# Nanobody design against a bacterial ester cyclase

The target was an ester cyclase from a SAR324 cluster bacterium, and the binder was a nanobody of 117 residues. All structures were modelled, and every gain, loss or tie in binding was computed rather than measured.

Target sequence: MTNSELTEKTLSLFNQANWDEWRKYVTNDATMEDMAAGIKAVGVDEVVGYVQGWKTGFPDMEGTCVNRIDAGDTLVEECTWTGTHTGNIMTPDGGTIPPTGKSVNLKNVLIYEFEGERIKSMKNYLDMMTMMSQLGLAG

Starting nanobody: QVQLVESGGGLVQAGGSLRLSCAASGITFSLAAMAWYRQDPGKQRALVARILINGIAEYDDSVKGRFTISRDNAKNTVHLQMNSLKPEDTAVYYCNAIRGGVNVEYWGQGTQVTVSS

Co-folded model of the target and the binder:
């Protein structure tokens, strides 16, 4: 499985909320950084918890990869995301954002690094200001 | 492995005090919101008190003014000072930790608090 096939598979599994299969494509010591929110997930359980959190807040969230740059050991994805905020979002301080009922149309960049045929690290670059504005929380 | 180990429970007369302690290991404690829950027989666990990573505390209405939650990030401990105890406070008390943003939750084994009239 190429790196591009691997990241497309994990996107599909995210869209399906199939976490039992999703976790098989990351290493046990994988990391995920949310660069806007200042979150760092360490280890497969926290990484899965981070991505599950998006589906908890936005159960209908779906992503589509619109650009992929394969640089060998590093892969960059530009994705678009749609969803409706109908669930709680847990913030890094341990608080929650209750459902707003508002829809989002968001863009991000994911930067991946690999170990064998598994994802070793991910960095999520999301425009947090745009998300907060769409949710009616910016200000 | 993450472990939360409670201590300080026991039998106390109404009007008395207890201090529950929870020692955490295997977790980045300064990034975890900590809480105490209680469980009555046949019921689901209910939040008693929560303390966020910034030190803000939240309490169930039934314990406000009597219980105080605190955390010591240097010792990786959270405490529940329970004053003016009532028989209604009798329950198993559980330590809880959540790494916010990554949605991973951990539980201790529980400690019994029994308040006699």

The target's site comprised a strand (Ile39 to Ala41), a helical face (Asp45 to Thr56) and the segment from Met90 to Gly95, which turns at Pro92 and Asp93. Numbering is sequential along each chain and follows no antibody scheme. Every change was made in the nanobody, and each round was compared with the best design so far, called the reference.

## CDR3 and the neighbouring loops

The first round made Arg99Tyr in CDR3, where the arginine formed a salt bridge with target Glu46 and a hydrogen bond to the backbone of target Lys40. The change tended to worsen predicted binding, and the variant could not be placed reliably. Tyrosine has no positive charge with which to pair with a glutamate, which probably mattered.

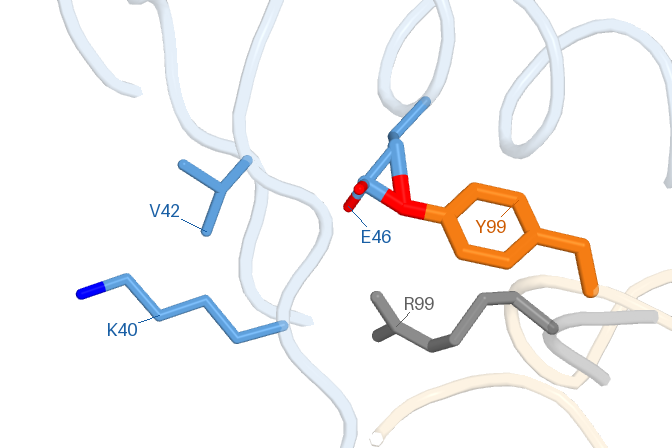
Arg99Tyr beside target Lys40, Val42 and Glu46, with the old side chain gray, the new one orange and the target's residues blue. Throughout, dashed lines are the polar contacts of just the one model drawn; the text follows the consensus of the predictions, so the two can differ.

Leu31Arg+Glu58Ser altered a CDR1 leucine that grazed target Pro92 and a CDR2 glutamate without a steady contact. The outcome was a predicted loss of binding. No dependable model of the complex emerged, and the sparse original contacts implicated neither change in particular.

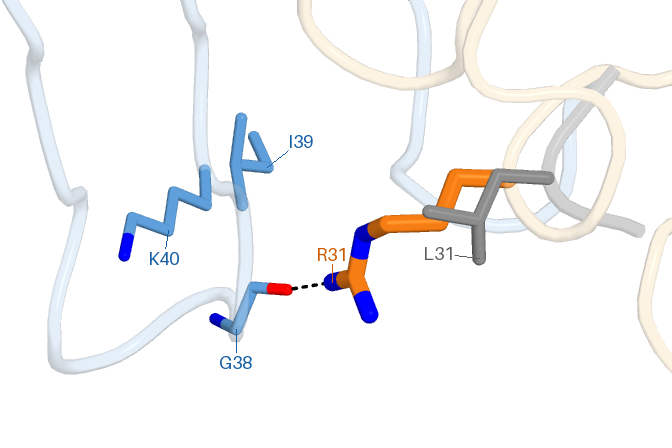
Leu31Arg with target Gly38, Ile39 and Lys40.

Val102Lys replaced a CDR3 valine that rested on target Ala41 and Glu46 and shared a backbone hydrogen bond with target Tyr50. Once it was made, the computed interaction was undermined, and the binding position became uncertain. Despite the nearby glutamate, this spot seemed to suit a compact nonpolar group better than a long charged one.

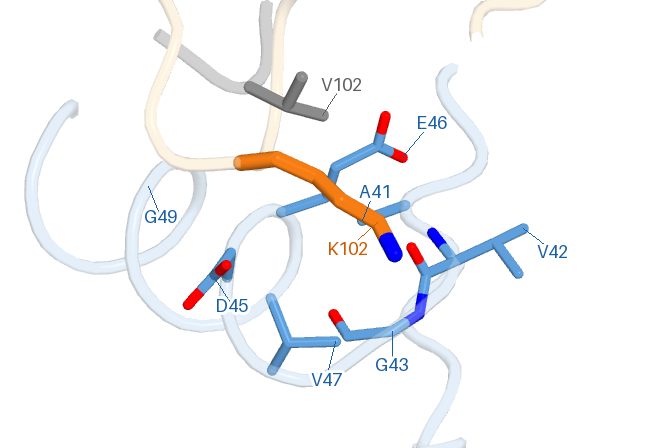
Val102Lys, laid onto the earlier design's pose, with target residues including Ala41, Asp45, Glu46 and Gly49.

Gly100Ala added a methyl group where CDR3 brushed target Met90, Thr91, Pro92 and Gly94. This tended to leave predicted binding alone. The alanine met target Asp93, binder Val102 settled against target Tyr50, and binder Asn103 exchanged its hydrogen bond to target Gly49 for one between backbones. The methyl apparently fitted without adding much, and the glycine stayed.

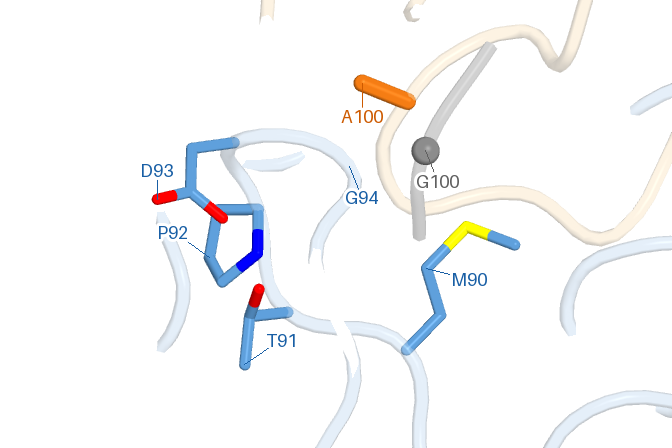
Gly100Ala beside the target segment from Met90 to Gly94.

Arg99Lys returned to the arginine that linked target Glu46 and the Lys40 backbone. The outcome was no real change in computed binding. Lysine reproduced both interactions and also lay against Glu46, suggesting that a positive charge on a long side chain mattered more than arginine's particular shape. The starting design remained the reference.

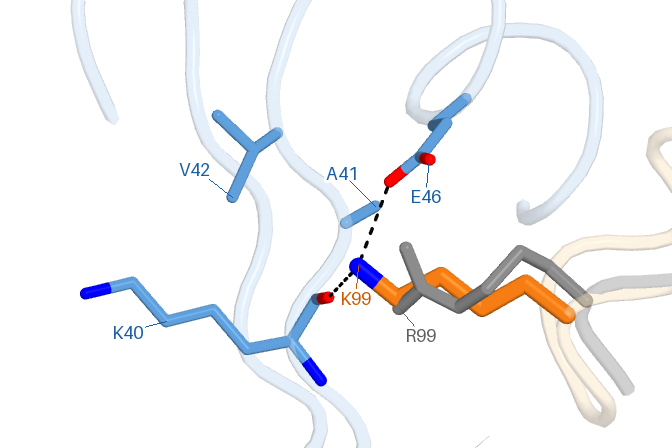
Arg99Lys with target Lys40, Ala41, Val42 and Glu46.

Ala32Leu enlarged a CDR1 residue that had no stable contact with the target. Once it was made, the predicted interaction was strengthened, and the variant became the reference. The leucine also stayed clear of the target, but binder Gly101 gained a backbone hydrogen bond with target Thr91, while binder Asn103 lost its bond to the backbone of target Gly49. The added bulk may have helped indirectly by positioning CDR3.

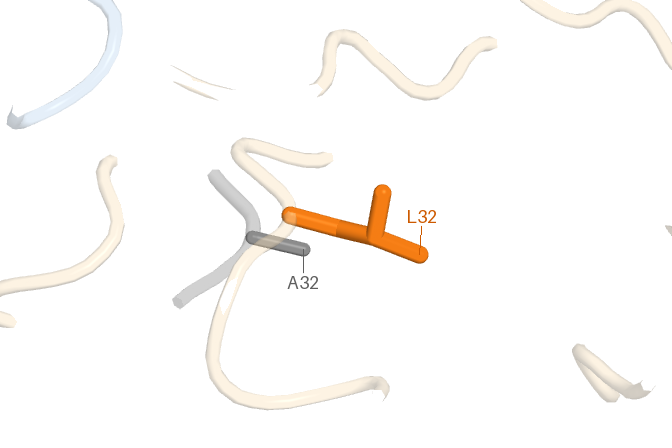
Ala32Leu, with no target residue near enough to be drawn.

Gly101Leu+Val104Thr changed the glycine now bonded to target Thr91 and a valine lying on target Glu46. The pair worsened predicted binding severely and left no credible bound arrangement. Leucine may have crowded the backbone's approach to Thr91, or the threonine hydroxyl may have spoiled a nonpolar contact; the round could not separate these effects.

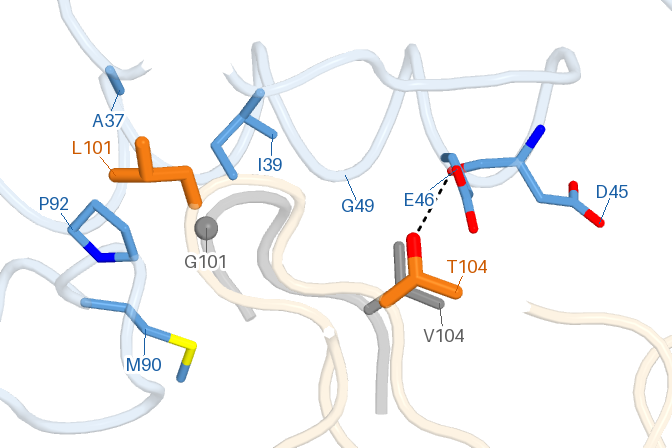
Gly101Leu+Val104Thr with target residues including Ile39, Glu46, Gly49 and Met90.

Leu52His+Val102Ile+Asn103Leu involved both CDR2 and CDR3. Binder Leu52 had covered target Gly94 and Gly95, Val102 had engaged target Ala41 and Tyr50, and Asn103 had lain on target Gly49 and Gly53. The outcome was a computed loss of binding, with the pose unresolved. A polar histidine might sit poorly on the glycines, and leucine lacks asparagine's hydrogen-bonding amide, but no change could be singled out.

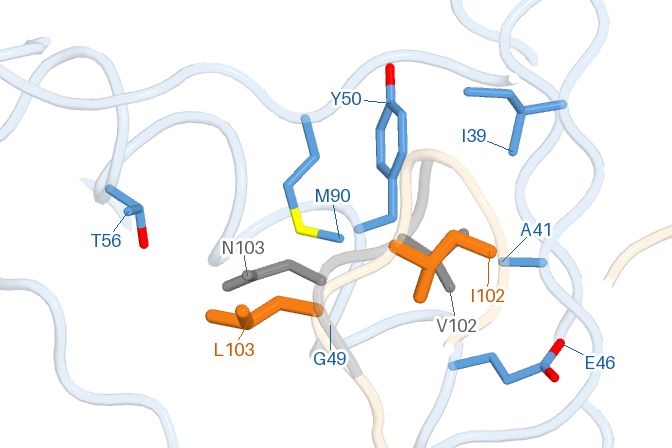
Val102Ile+Asn103Leu with target residues including Ala41, Gly49, Tyr50 and Met90.

Arg99Leu replaced the arginine that lay along target Glu46, paired with its charge and bonded to the backbone of target Lys40. Once it was made, the predicted interaction was badly undermined, and no convincing complex was obtained. Both uncharged replacements had thus lost ground while lysine had held level, pointing to a need for a positive hydrogen-bond donor here.

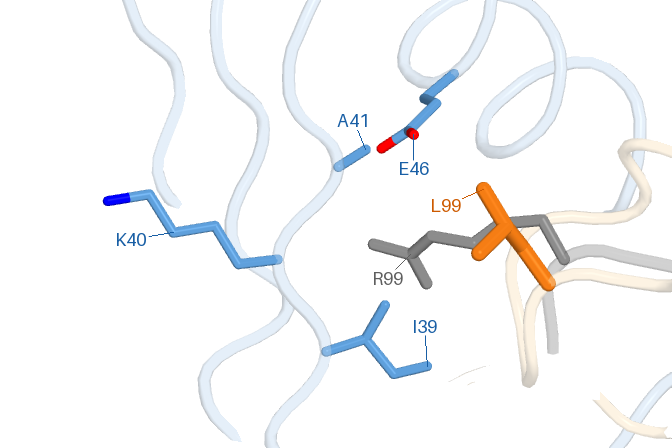
Arg99Leu with target Ile39, Lys40, Ala41 and Glu46.

## The Asp93 turn and the helical face

Ile53Glu changed a CDR2 isoleucine that leaned on target Asp93 and formed a backbone hydrogen bond with it. Predicted binding worsened sharply, and the nanobody's placement was left in doubt. Repulsion between neighbouring carboxylates was a likely cause, possibly compounded by the loss of nonpolar packing.

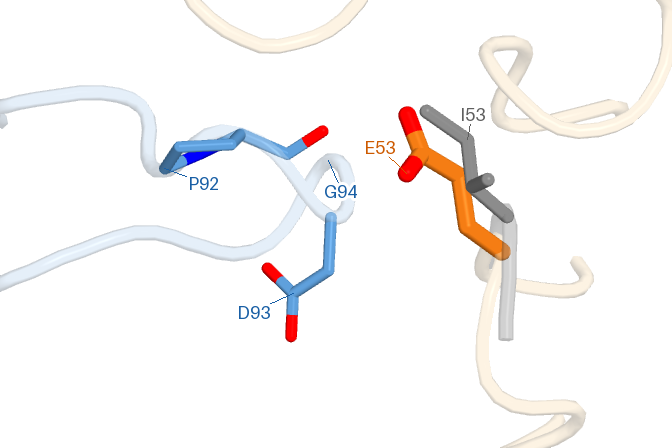
Ile53Glu beside target Pro92, Asp93 and Gly94.

Asn54Thr+Ala57Thr+Val102Ile altered an asparagine that only skimmed target Asp93, an alanine with no lasting contact, and the valine against target Ala41 and Tyr50. The outcome was a gain in predicted binding, and all these changes entered the reference. Binder Thr54 packed against Asp93, Thr57 remained out of contact, and Ile102 reached across target Ile39, Ala41, Glu46 and Gly49. Binder Asn103 gained a backbone hydrogen bond with Gly49, and binder Tyr106 a hydrogen bond to Glu46. Isoleucine plausibly filled the space between strand and helix better than valine, although it was never tested alone and had also appeared in a losing combination.

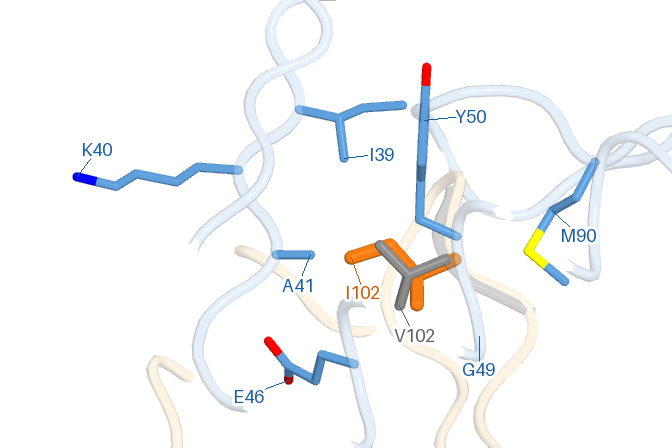
Val102Ile with target residues including Ile39, Ala41, Glu46, Gly49 and Tyr50.

Thr54Ile+Gly101Ser+Val104Ser replaced the threonine on target Asp93, the glycine bonded to target Thr91, and a valine now only lightly touching target Asp45, Glu46 and Gly49. Once these changes were made, the computed interaction was greatly weakened, and no trustworthy pose remained. As in the earlier Gly101Leu+Val104Thr round, binder position 101 had acquired a side chain and position 104 a hydroxyl. Either could have been responsible, as could the new isoleucine.

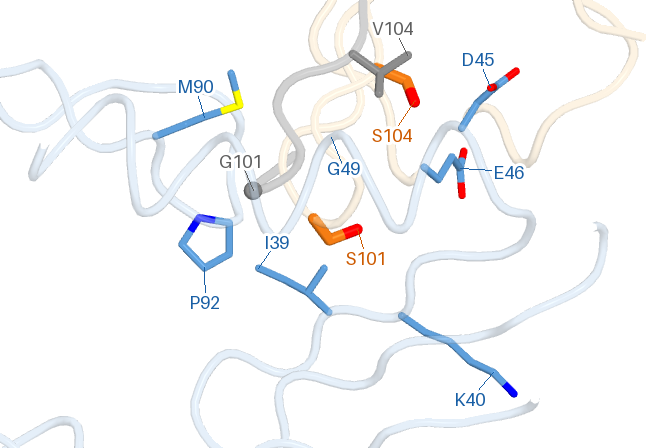
Gly101Ser+Val104Ser, laid onto the earlier design's pose, with target residues including Ile39, Glu46, Gly49 and Met90.

## The periphery and the CDR2 and CDR3 contacts

Thr28Asp placed a negative charge at a CDR1 position with no steady hold on the target. It tended to improve predicted binding and was carried forward. The aspartate made no stable contact either, and binder Tyr106 lost its hydrogen bond to target Glu46, so the contacts did not explain the gain.

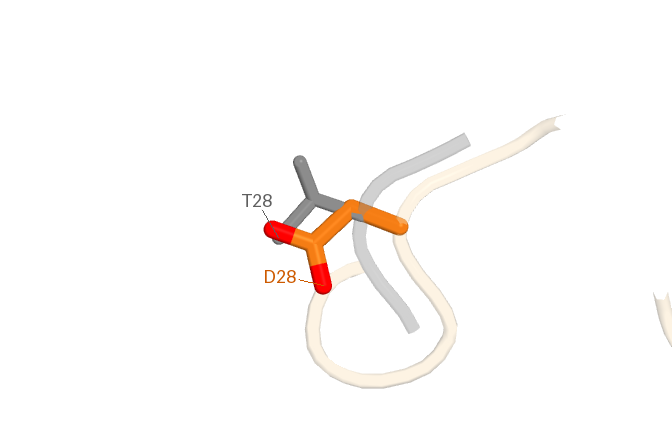
Thr28Asp, with no target residue within drawing range.

Ile53Gly removed the side chain from the CDR2 residue that both packed against target Asp93 and bonded to its backbone. The outcome was a large loss of computed binding. The hydrogen bond survived, but the packing disappeared. Taken with Ile53Glu, this suggested that the position needed a substantial nonpolar side chain, which may also have steadied the loop.

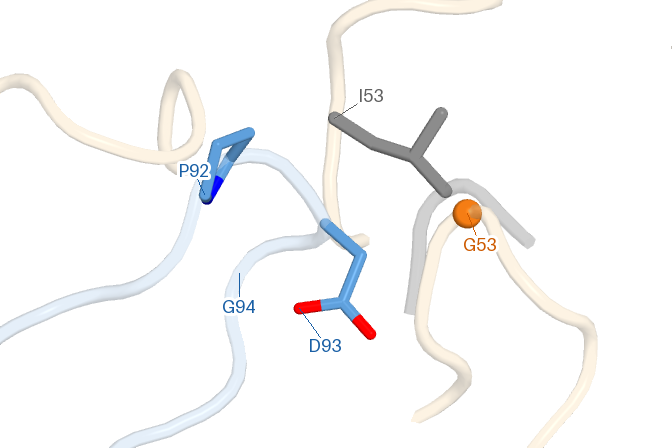
Ile53Gly beside target Pro92, Asp93 and Gly94.

Glu58Thr+Val104Leu changed the CDR2 glutamate that lacked a persistent contact and the CDR3 valine resting on target Glu46. Once both were made, the predicted interaction was strengthened, giving a new reference. Binder Thr58 stayed off the target, and Leu104 still packed on Glu46. Leucine may have covered the glutamate's aliphatic portion better, or shedding a negative charge may have helped against an acidic site. Neither change was isolated, and the other variant that removed Glu58, together with Leu31Arg, had lost ground.

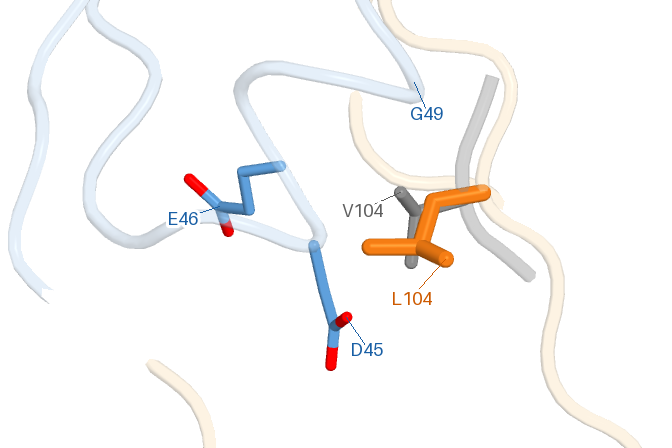
Val104Leu with target Asp45, Glu46 and Gly49.

Thr54Arg+Gly101Ser replaced a threonine by then in only marginal contact with target Asp93 and the glycine bonded to target Thr91. The pair worsened predicted binding markedly. Binder Arg54 nevertheless packed against Asp93 and formed a salt bridge and a hydrogen bond with it, while Ser101 kept the backbone bond, added another to Thr91 and touched target Ile39. Binder Ile53 also gained a bond to Asp93, and Ile98 a contact with target Met90. However, binder Arg99 stopped packing on target Glu46, and Asn103 lost both its hydrogen bond to target Gln52 and its contact with Met90. The new interactions may have come at the cost of how CDR3 sat on the helix.

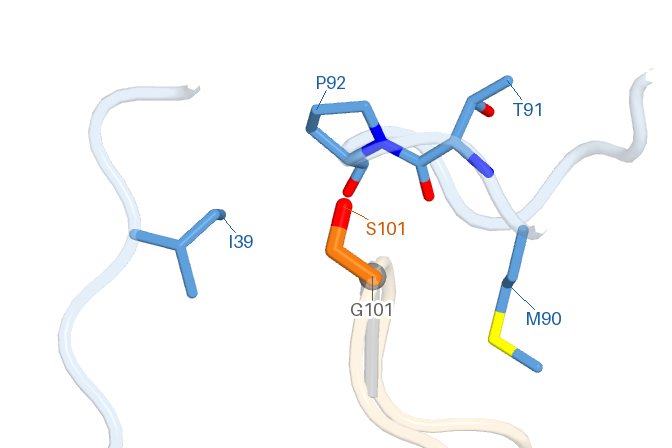
Gly101Ser with target Ile39, Met90, Thr91 and Pro92.

## The resulting interface

The best design carried Thr28Asp+Ala32Leu+Asn54Thr+Ala57Thr+Glu58Thr+Val102Ile+Val104Leu. Its predicted binding was far better than that of the starting nanobody, and its interface was modelled with confidence.

Final nanobody: QVQLVESGGGLVQAGGSLRLSCAASGIDFSLLAMAWYRQDPGKQRALVARILITGITTYDDSVKGRFTISRDNAKNTVHLQMNSLKPEDTAVYYCNAIRGGINLEYWGQGTQVTVSS

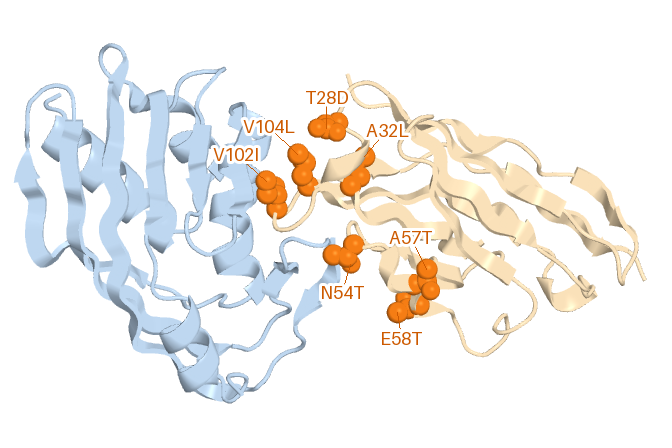
The whole final complex, with the target pale blue, the binder pale orange and the side chains that differ from the start as orange spheres.

Along the target's strand and helix, the predictions favored arginine or lysine at binder position 99, bridging target Glu46 and the Lys40 backbone. They favored branched nonpolar residues nearby, with binder Ile102 spanning target Ile39, Ala41, Glu46, Gly49 and Tyr50, and Leu104 lying on Glu46. Binder Asn103 supplied hydrogen bonds to target Gly49 and Gln52.

Around the target's turn, the predictions favored a small or nonpolar surface, with binder Ile53 on target Asp93, Leu52 across Asp93 to Gly95, and Ala33 on Gly94. Binder Gly101 bonded to the backbone of target Thr91. Outside the contact surface, Leu32 and Asp28 in the binder's CDR1 each improved predicted binding.

The predictions disfavored uncharged residues at binder position 99, lysine at 102, and glutamate or glycine at 53. Every variant with a side chain at 101 or a small polar residue at 104 also fared much worse, though always alongside other changes, so these were the less certain warnings.